# A nanobody on the strand-rich face of a nucleotidyltransferase domain

The surface covered by this nanobody was a stretch of largely hydrophobic β-strands, bordered by helices and loops bearing charged side chains. It belonged to an archaeal nucleotidyltransferase domain-containing protein.

Target sequence: MGEEERIDAILIWGSYAKREESARSDVDICIVAPGVDPYLLYKRTLKVGGLDGRLDIKIFELLPLYLKMEVIRDHEIIYARDRLRLYEYFYFFRKLWADQKRRQRL

Starting nanobody: DVQLVESGGGLVQPGGSLRLSCAASGDVSSILFAGWYRQAPGKQRELVATILSPDMTLYADSVKGRFTISRDNAKNTVYLQMNSLRPEDTAVYYCNAMVTLRSGGPGRYWGQGTLVTVSS

Backbone model:
């Protein structure tokens, strides 16, 4: 039961996924892994050799909702265990976001 | 510009081994991350393995324990060691890498593919 068996997706997002990258832009990676302790996974990302090579890795479950929505809106899938289940998971956050906006606009 | 060139494919008997290489050349400063994908006839392309660092690798369940991804940063080359090969591993194997360009910006590239055939 390795950690990689519970990763649901690895995504490219941010400026590269929006095709707004520049010569100095970081490449933003987001790991989606609801079945993994996100803090332990985060600690592993600190050891990624690509950090000084401009690779920025985020853990989806640790992101505030507004950043989760940015990932959901604009991403490229590197890996997905099950695309349908991934998009069902994303739809949950889309509904949460819509409900939050309604309450804030009242 | 950048080219990714795969090599090491071929015909091998079940239980055999092959080592695939993917060399990045051209306007490449470094590899940020890379992966191996495969596509069998009539199937969609699927991830086989990806490497973000020596400590962060991911494998498809079907190859776990049999395949090992690695990289040599000095040579800008990514490897896939394939052991205990099975007929269902028969596919065209593609390298994909996100690189830092010497001229600027990151870029994501695909290789042309190398055929692996596992047959008795």
């Amino acid at each position: 039961m390795g950690e990689e068996e519970r990763i649901d997706a690895i995504l490219i997002w941010g400026s590269y996924a929006k095709r707004e990258e520049s010569a100095r832009s970081d490449v933003d990676i987001c790991i989606v892994a609801p079945g993994v302790d996100p803090y332990l996974l985060y600690k592993r990302t600190l050891k990624v050799g690509g950090l000084d090579g401009r690779l920025d890795i985020k853990i989806f479950e640790l992101l505030p909702l507004y950043l989760k929505m940015e990932v959901i809106r604009d991403h490229e899938i590197i890996y997905a265990r099950d695309r349908l289940r991934l998009y069902e998971y994303f739809y949950f956050f889309r509904k949460l976001w819509a409900d939050q906006k309604r309450r804030q606009r009242l | 510009d950048v080219q990714l060139v795969e090599s090491g494919g071929g015909l091998v008997q079940p239980g055999g081994s092959l080592r695939l290489s993917c060399a990045a050349s051209g306007d490449v400063s470094s590899i940020l991350f890379a992966g191996w994908y495969r596509q069998a006839p009539g199937k969609q392309r699927e991830l086989v393995a990806t490497i973000l660092s020596p400590d962060m690798t991911l494998y498809a369940d079907s190859v776990k324990g049999r395949f090992t991804i690695s990289r040599d940063n000095a040579k800008n080359t990514v490897y896939l060691q394939m052991n205990s090969l099975r007929p269902e591993d028969t596919a065209v194997y593609y390298c994909n890498a996100m690189v830092t360009l010497r001229s600027g910006g990151p870029g994501r590239y695909w290789g042309q593919g190398t055929l692996v055939t596992v047959s008795s």

Every structure was modelled, and every binding outcome is a prediction from that modelling rather than a measurement. Residues are numbered sequentially along each chain, not by an antibody scheme. All swaps were made in the binder, each on the baseline, meaning the best design so far.

## The CDR2 and CDR3 contacts

The predicted verdict on M56E/M98W was greatly reduced binding. In the starting binder, Met56 of CDR2 lay against target Ile31, Arg44 and Thr45, and Met98 of CDR3 against target Tyr16 and Val27. The variant could not be placed reliably. A partly buried charge or an oversized ring might have been responsible, but the swaps were not separated.

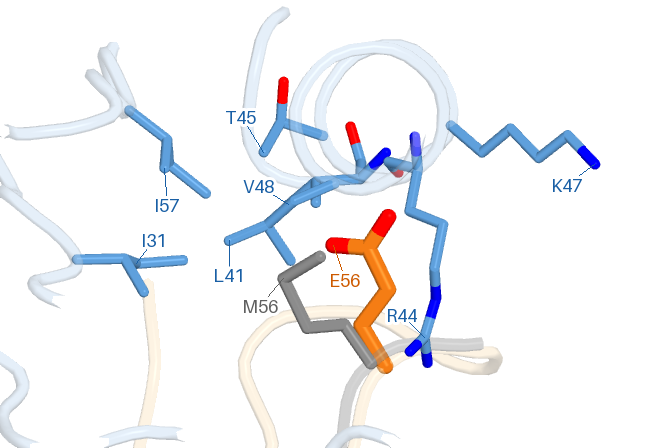
M56E laid onto the earlier pose near target Ile31, Arg44 and Thr45, with the old side chain gray, the new one orange and target residues blue. Only one of the repeated predictions is pictured each time, with dashes for its possible hydrogen bonds; the text follows the consensus of the predictions, so the two can differ.

The binder with S53R/L58S was predicted to be far weaker than the baseline. Its Ser53 had rested on target Val48, and its Leu58 on target Ile7, Ile10 and Tyr79. No dependable binding geometry emerged, so crowding by arginine and lost hydrophobic cover with serine both remained possible explanations.

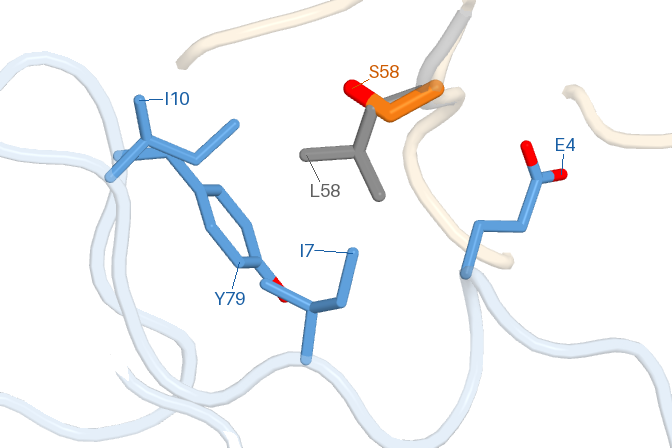
L58S laid onto the earlier pose near target Ile7, Ile10 and Tyr79.

Comparing G105L/R108W with the baseline gave the baseline a large predicted advantage. Binder Gly105 had shared a backbone hydrogen bond with target Ala23, while binder Arg108 touched target Ile12 and formed a salt bridge with Glu76. The new design's position was uncertain, but tryptophan could not have supplied that charge pair.

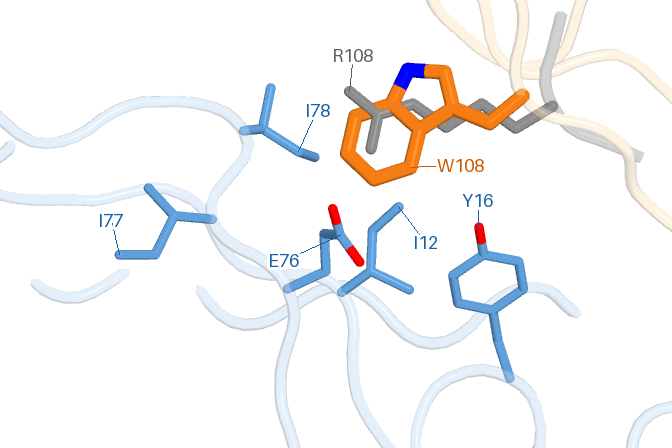
R108W beside target Ile12 and Glu76.

For T57V/R108K, the computed verdict was essentially unchanged binding. Binder Lys108, still positive, preserved the contact with target Ile12 and the bridge to Glu76. Binder position 57 made no lasting contact before or after. Although binder Thr100 gained a hydrogen bond to target Asp52, the starting design remained the baseline.

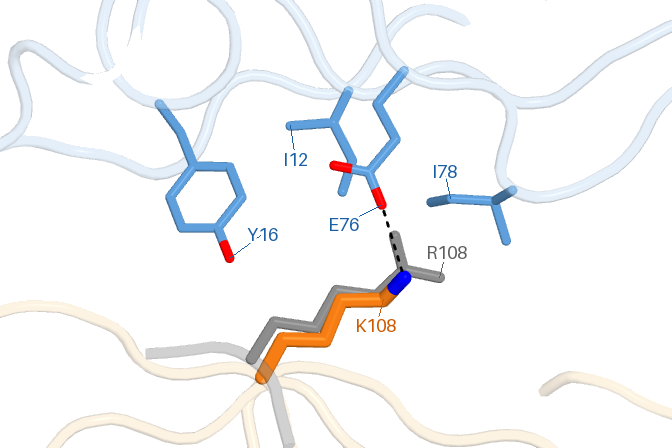
R108K beside target Ile12 and Glu76.

## The Ile7–Ile10 patch and the periphery

With L58F, the binder was predicted to be stronger than the baseline. The CDR2 phenylalanine retained leucine's contacts with target Ile7, Ile10 and Tyr79 and also reached Glu4, suggesting that the larger side chain covered this mostly nonpolar patch more fully. Elsewhere, binder Leu32 met target Arg54, while binder Pro106 and Arg108 lost their packing against target Glu21 and Ile12, respectively. L58F was carried forward.

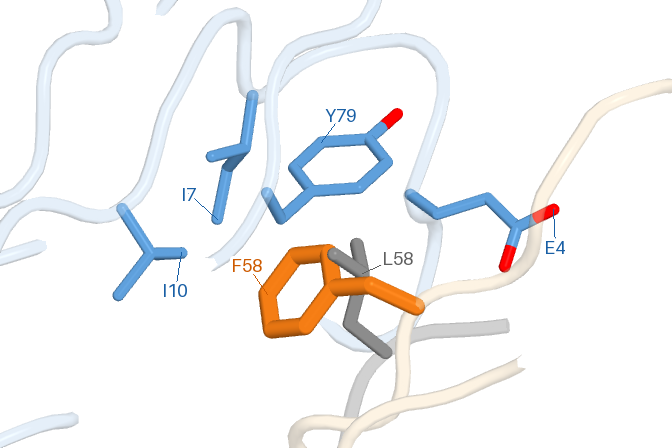
L58F among target Glu4, Ile7, Ile10 and Tyr79.

D55E/G104A against the new baseline was a predicted tie. Binder Asp55 had made a backbone hydrogen bond with target Arg44, whereas the longer glutamate only grazed Arg44 and Lys47. Binder position 104 hardly met target Ala23 as either residue. The lost bond carried no evident cost, and neither swap was kept.

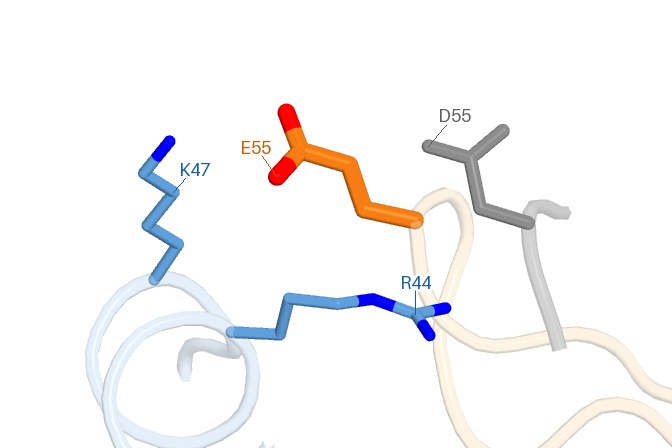
D55E near target Arg44 and Lys47.

The modelled verdict on F58M was little change in binding. Methionine reached the same target residues, Glu4, Ile7, Ile10 and Tyr79, so hydrophobic reach probably mattered more than aromaticity. The baseline kept Phe58.

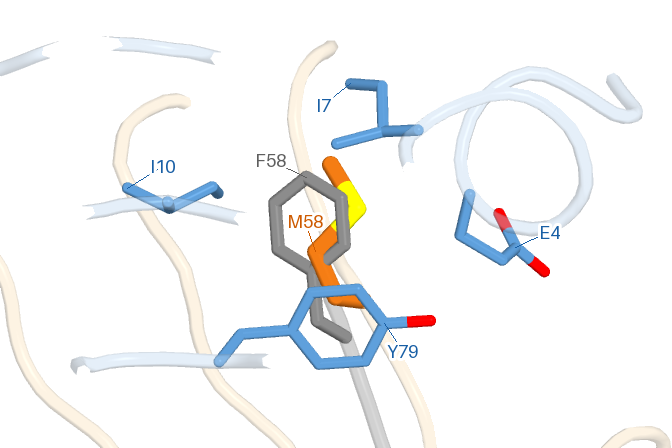
F58M among target Glu4, Ile7, Ile10 and Tyr79.

The design carrying S29Y was comparable to the baseline in predicted binding. Neither serine nor tyrosine at this CDR1 position steadily engaged the target, so the added ring apparently had nothing to cover. The swap was dropped.

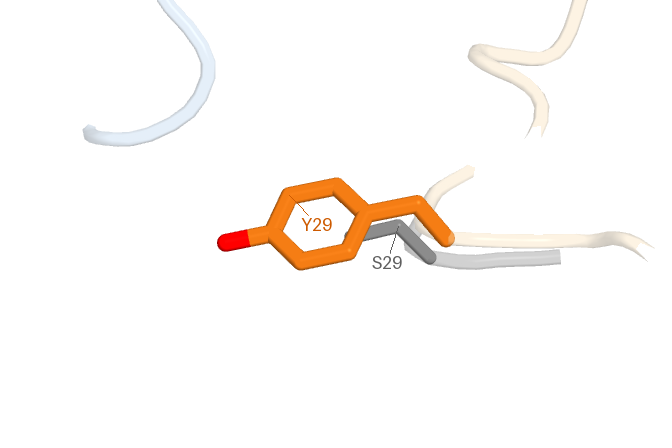
S29Y, with no target residue close enough to be drawn.

## The central strands and neighbouring loops

Between F33V and the baseline, the predicted advantage lay with the baseline. Phe33 in the binder's CDR1 had spanned the target strand residues Ile12, Ile29, Leu55 and Ile78; valine retained only Leu55. Although hydrophobic, it seemed too short to bridge the strands, and a new contact between binder Met98 and target Ile12 did not make up the loss.

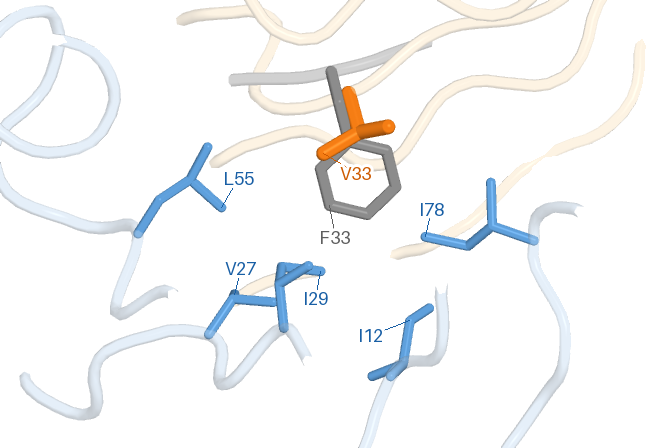
F33V among target Ile12, Ile29, Leu55 and Ile78.

On G105L alone, the predicted verdict was roughly unchanged binding. In this baseline, Gly105 only brushed target Ala23; leucine settled against Ser22 and Ala23 without clear benefit and was not kept. Its tolerance pointed to R108W as the likelier cause of the earlier paired loss, although the baseline had since changed.

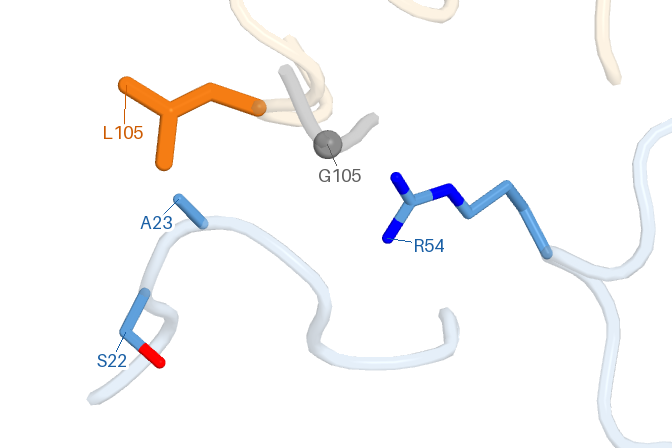
G105L beside target Ser22 and Ala23.

The binder with M98V was computed to be weaker than the baseline. Methionine had reached target Tyr16 and Val27, but the short, branched valine made no persistent contact, which probably explained the decline. Binder Phe58 also lost target Tyr79, while binder Tyr37 gained a hydrogen bond to the backbone of target Ile78.

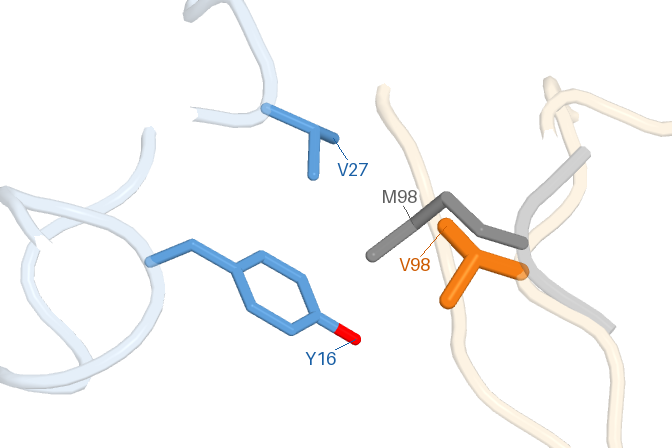
M98V near target Tyr16 and Val27.

Y59A/R108Y versus the baseline came out in the baseline's favour for predicted binding. Binder Tyr108 gave up the salt bridge to target Glu76 for glancing contacts with Ile12, Tyr16, Glu76 and Ile78. Binder Tyr59 had merely skimmed target Glu4 and Tyr79, and alanine skimmed only Glu4. Binder Met56 gained contact with target Arg44. The missing charge was a plausible cause, though it was not isolated.

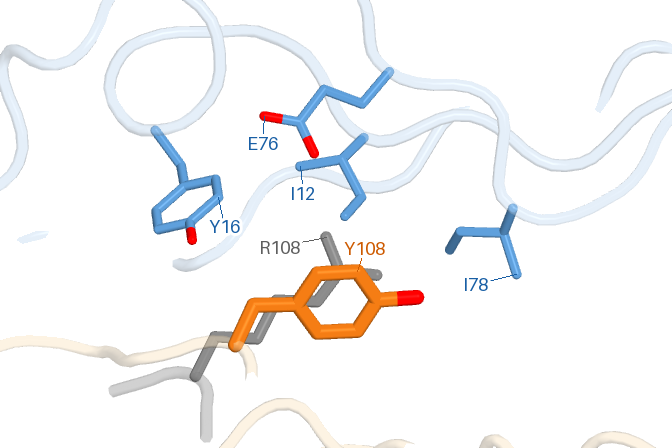
R108Y near target Ile12, Tyr16, Glu76 and Ile78.

The computed verdict on Y59G/P106Y was about the same binding. Binder Pro106 had lain against target Tyr16 and Val27, with a backbone hydrogen bond to Tyr16; tyrosine instead met target Glu21, Ser25 and Val27. Binder position 59 stayed marginal. Binder Met56 picked up target Arg44, and binder Asp61 formed a salt bridge with target Arg81. Gains and losses may have cancelled, and the baseline stood.

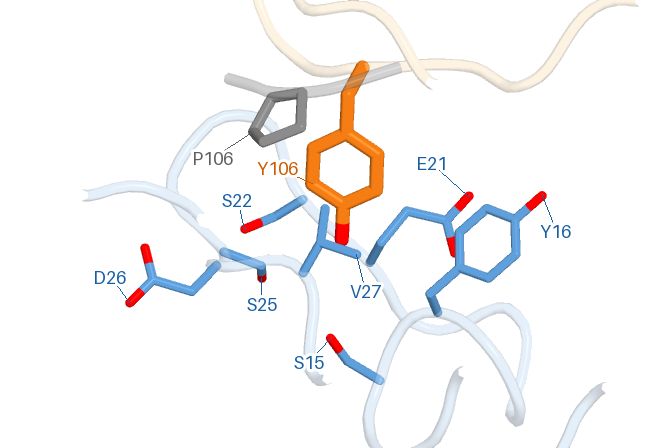
P106Y near target Tyr16, Glu21, Ser25 and Val27.

## Around Ile78 and the charged border

With T50F/T100S, the binder was predicted to be stronger than the baseline. In CDR2, Thr50 had scarcely reached target Ile78, whereas phenylalanine pressed against both Ile10 and Ile78. In CDR3, Ser100 preserved threonine's hydrogen bond to target Asp52. Binder Phe33 also gained target Val27. Fuller hydrophobic packing was a reasonable explanation, but neither swap was tested alone. Both were carried forward.

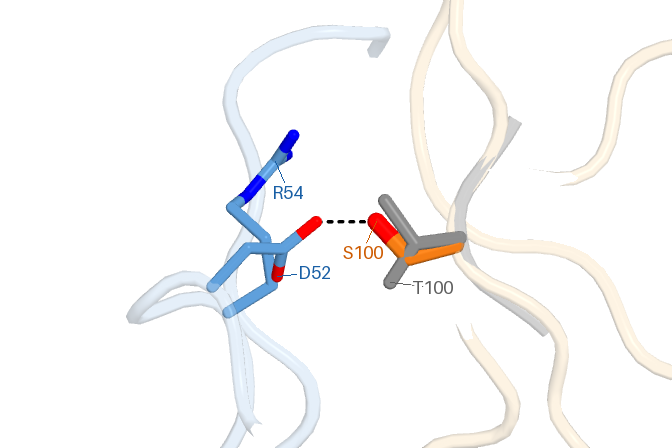
T100S beside target Asp52 and Arg54.

Set against this baseline, I31V/R108Q was at a predicted disadvantage. Binder position 31 had no stable target contact as either residue. Binder Gln108, shorter than arginine and neutral, lost the salt bridge and only grazed target Ile12 and Glu76. The result fitted a need for positive charge, although an indirect effect of I31V could not be excluded.

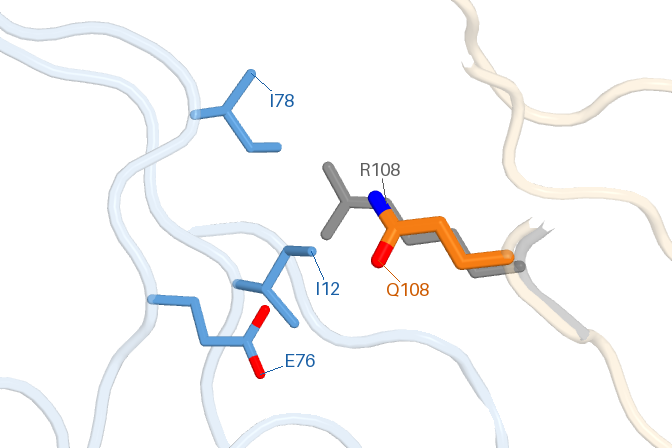
R108Q near target Ile12 and Glu76.

The predicted verdict on P106V was no appreciable change in binding. Valine kept proline's packing against target Tyr16 and Arg54 but lost Val27 and the backbone hydrogen bond to Tyr16. New hydrogen bonds to target Arg54, one from binder Ser100 and a backbone bond from binder Leu101, perhaps compensated. The swap was not retained.

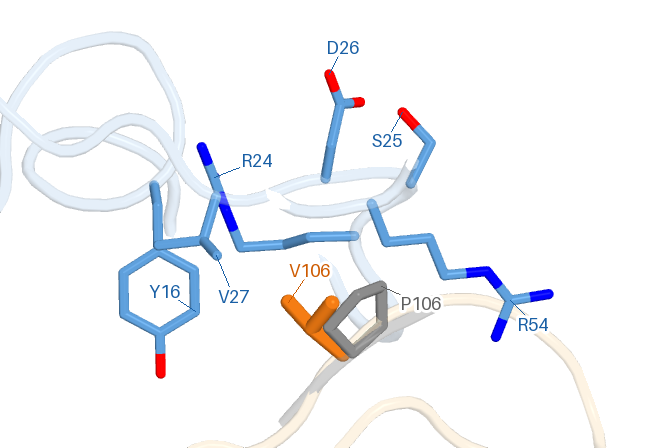
P106V near target Tyr16, Val27 and Arg54.

## The interface as a whole

The best design overall carried T50F/L58F/T100S. It was predicted to bind far better than the starting nanobody, with moderate confidence in the modelled interface.

Final sequence: DVQLVESGGGLVQPGGSLRLSCAASGDVSSILFAGWYRQAPGKQRELVAFILSPDMTFYADSVKGRFTISRDNAKNTVYLQMNSLRPEDTAVYYCNAMVSLRSGGPGRYWGQGTLVTVSS

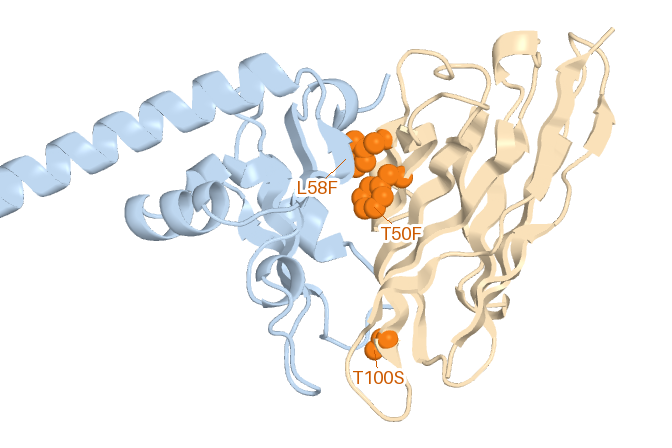
The whole final complex, with the target pale blue, the binder pale orange and the side chains changed by T50F/L58F/T100S as orange spheres.

The predictions favoured large hydrophobic side chains over the target's strands and adjoining patches. Binder Phe33 spanned the cluster around target Ile12, Ile29 and Leu55, and binder Met98 reached target Tyr16 and Val27. At binder position 58, phenylalanine or methionine covered target Glu4, Ile7, Ile10 and Tyr79. Binder Phe50, over target Ile10 and Ile78, was favoured together with binder Ser100, which kept a hydrogen bond to target Asp52.

Opposite target Glu76, the predictions favoured arginine or lysine at binder position 108, although this evidence came entirely from paired swaps. Binder positions 29, 105 and 106 accepted other side chains without clear gain. The changes to avoid were shortening binder residue 33 or 98 to valine, removing the charge at 108, and the pairs M56E/M98W and S53R/L58S, each of which put polar or bulkier groups where the binder had met nonpolar surface.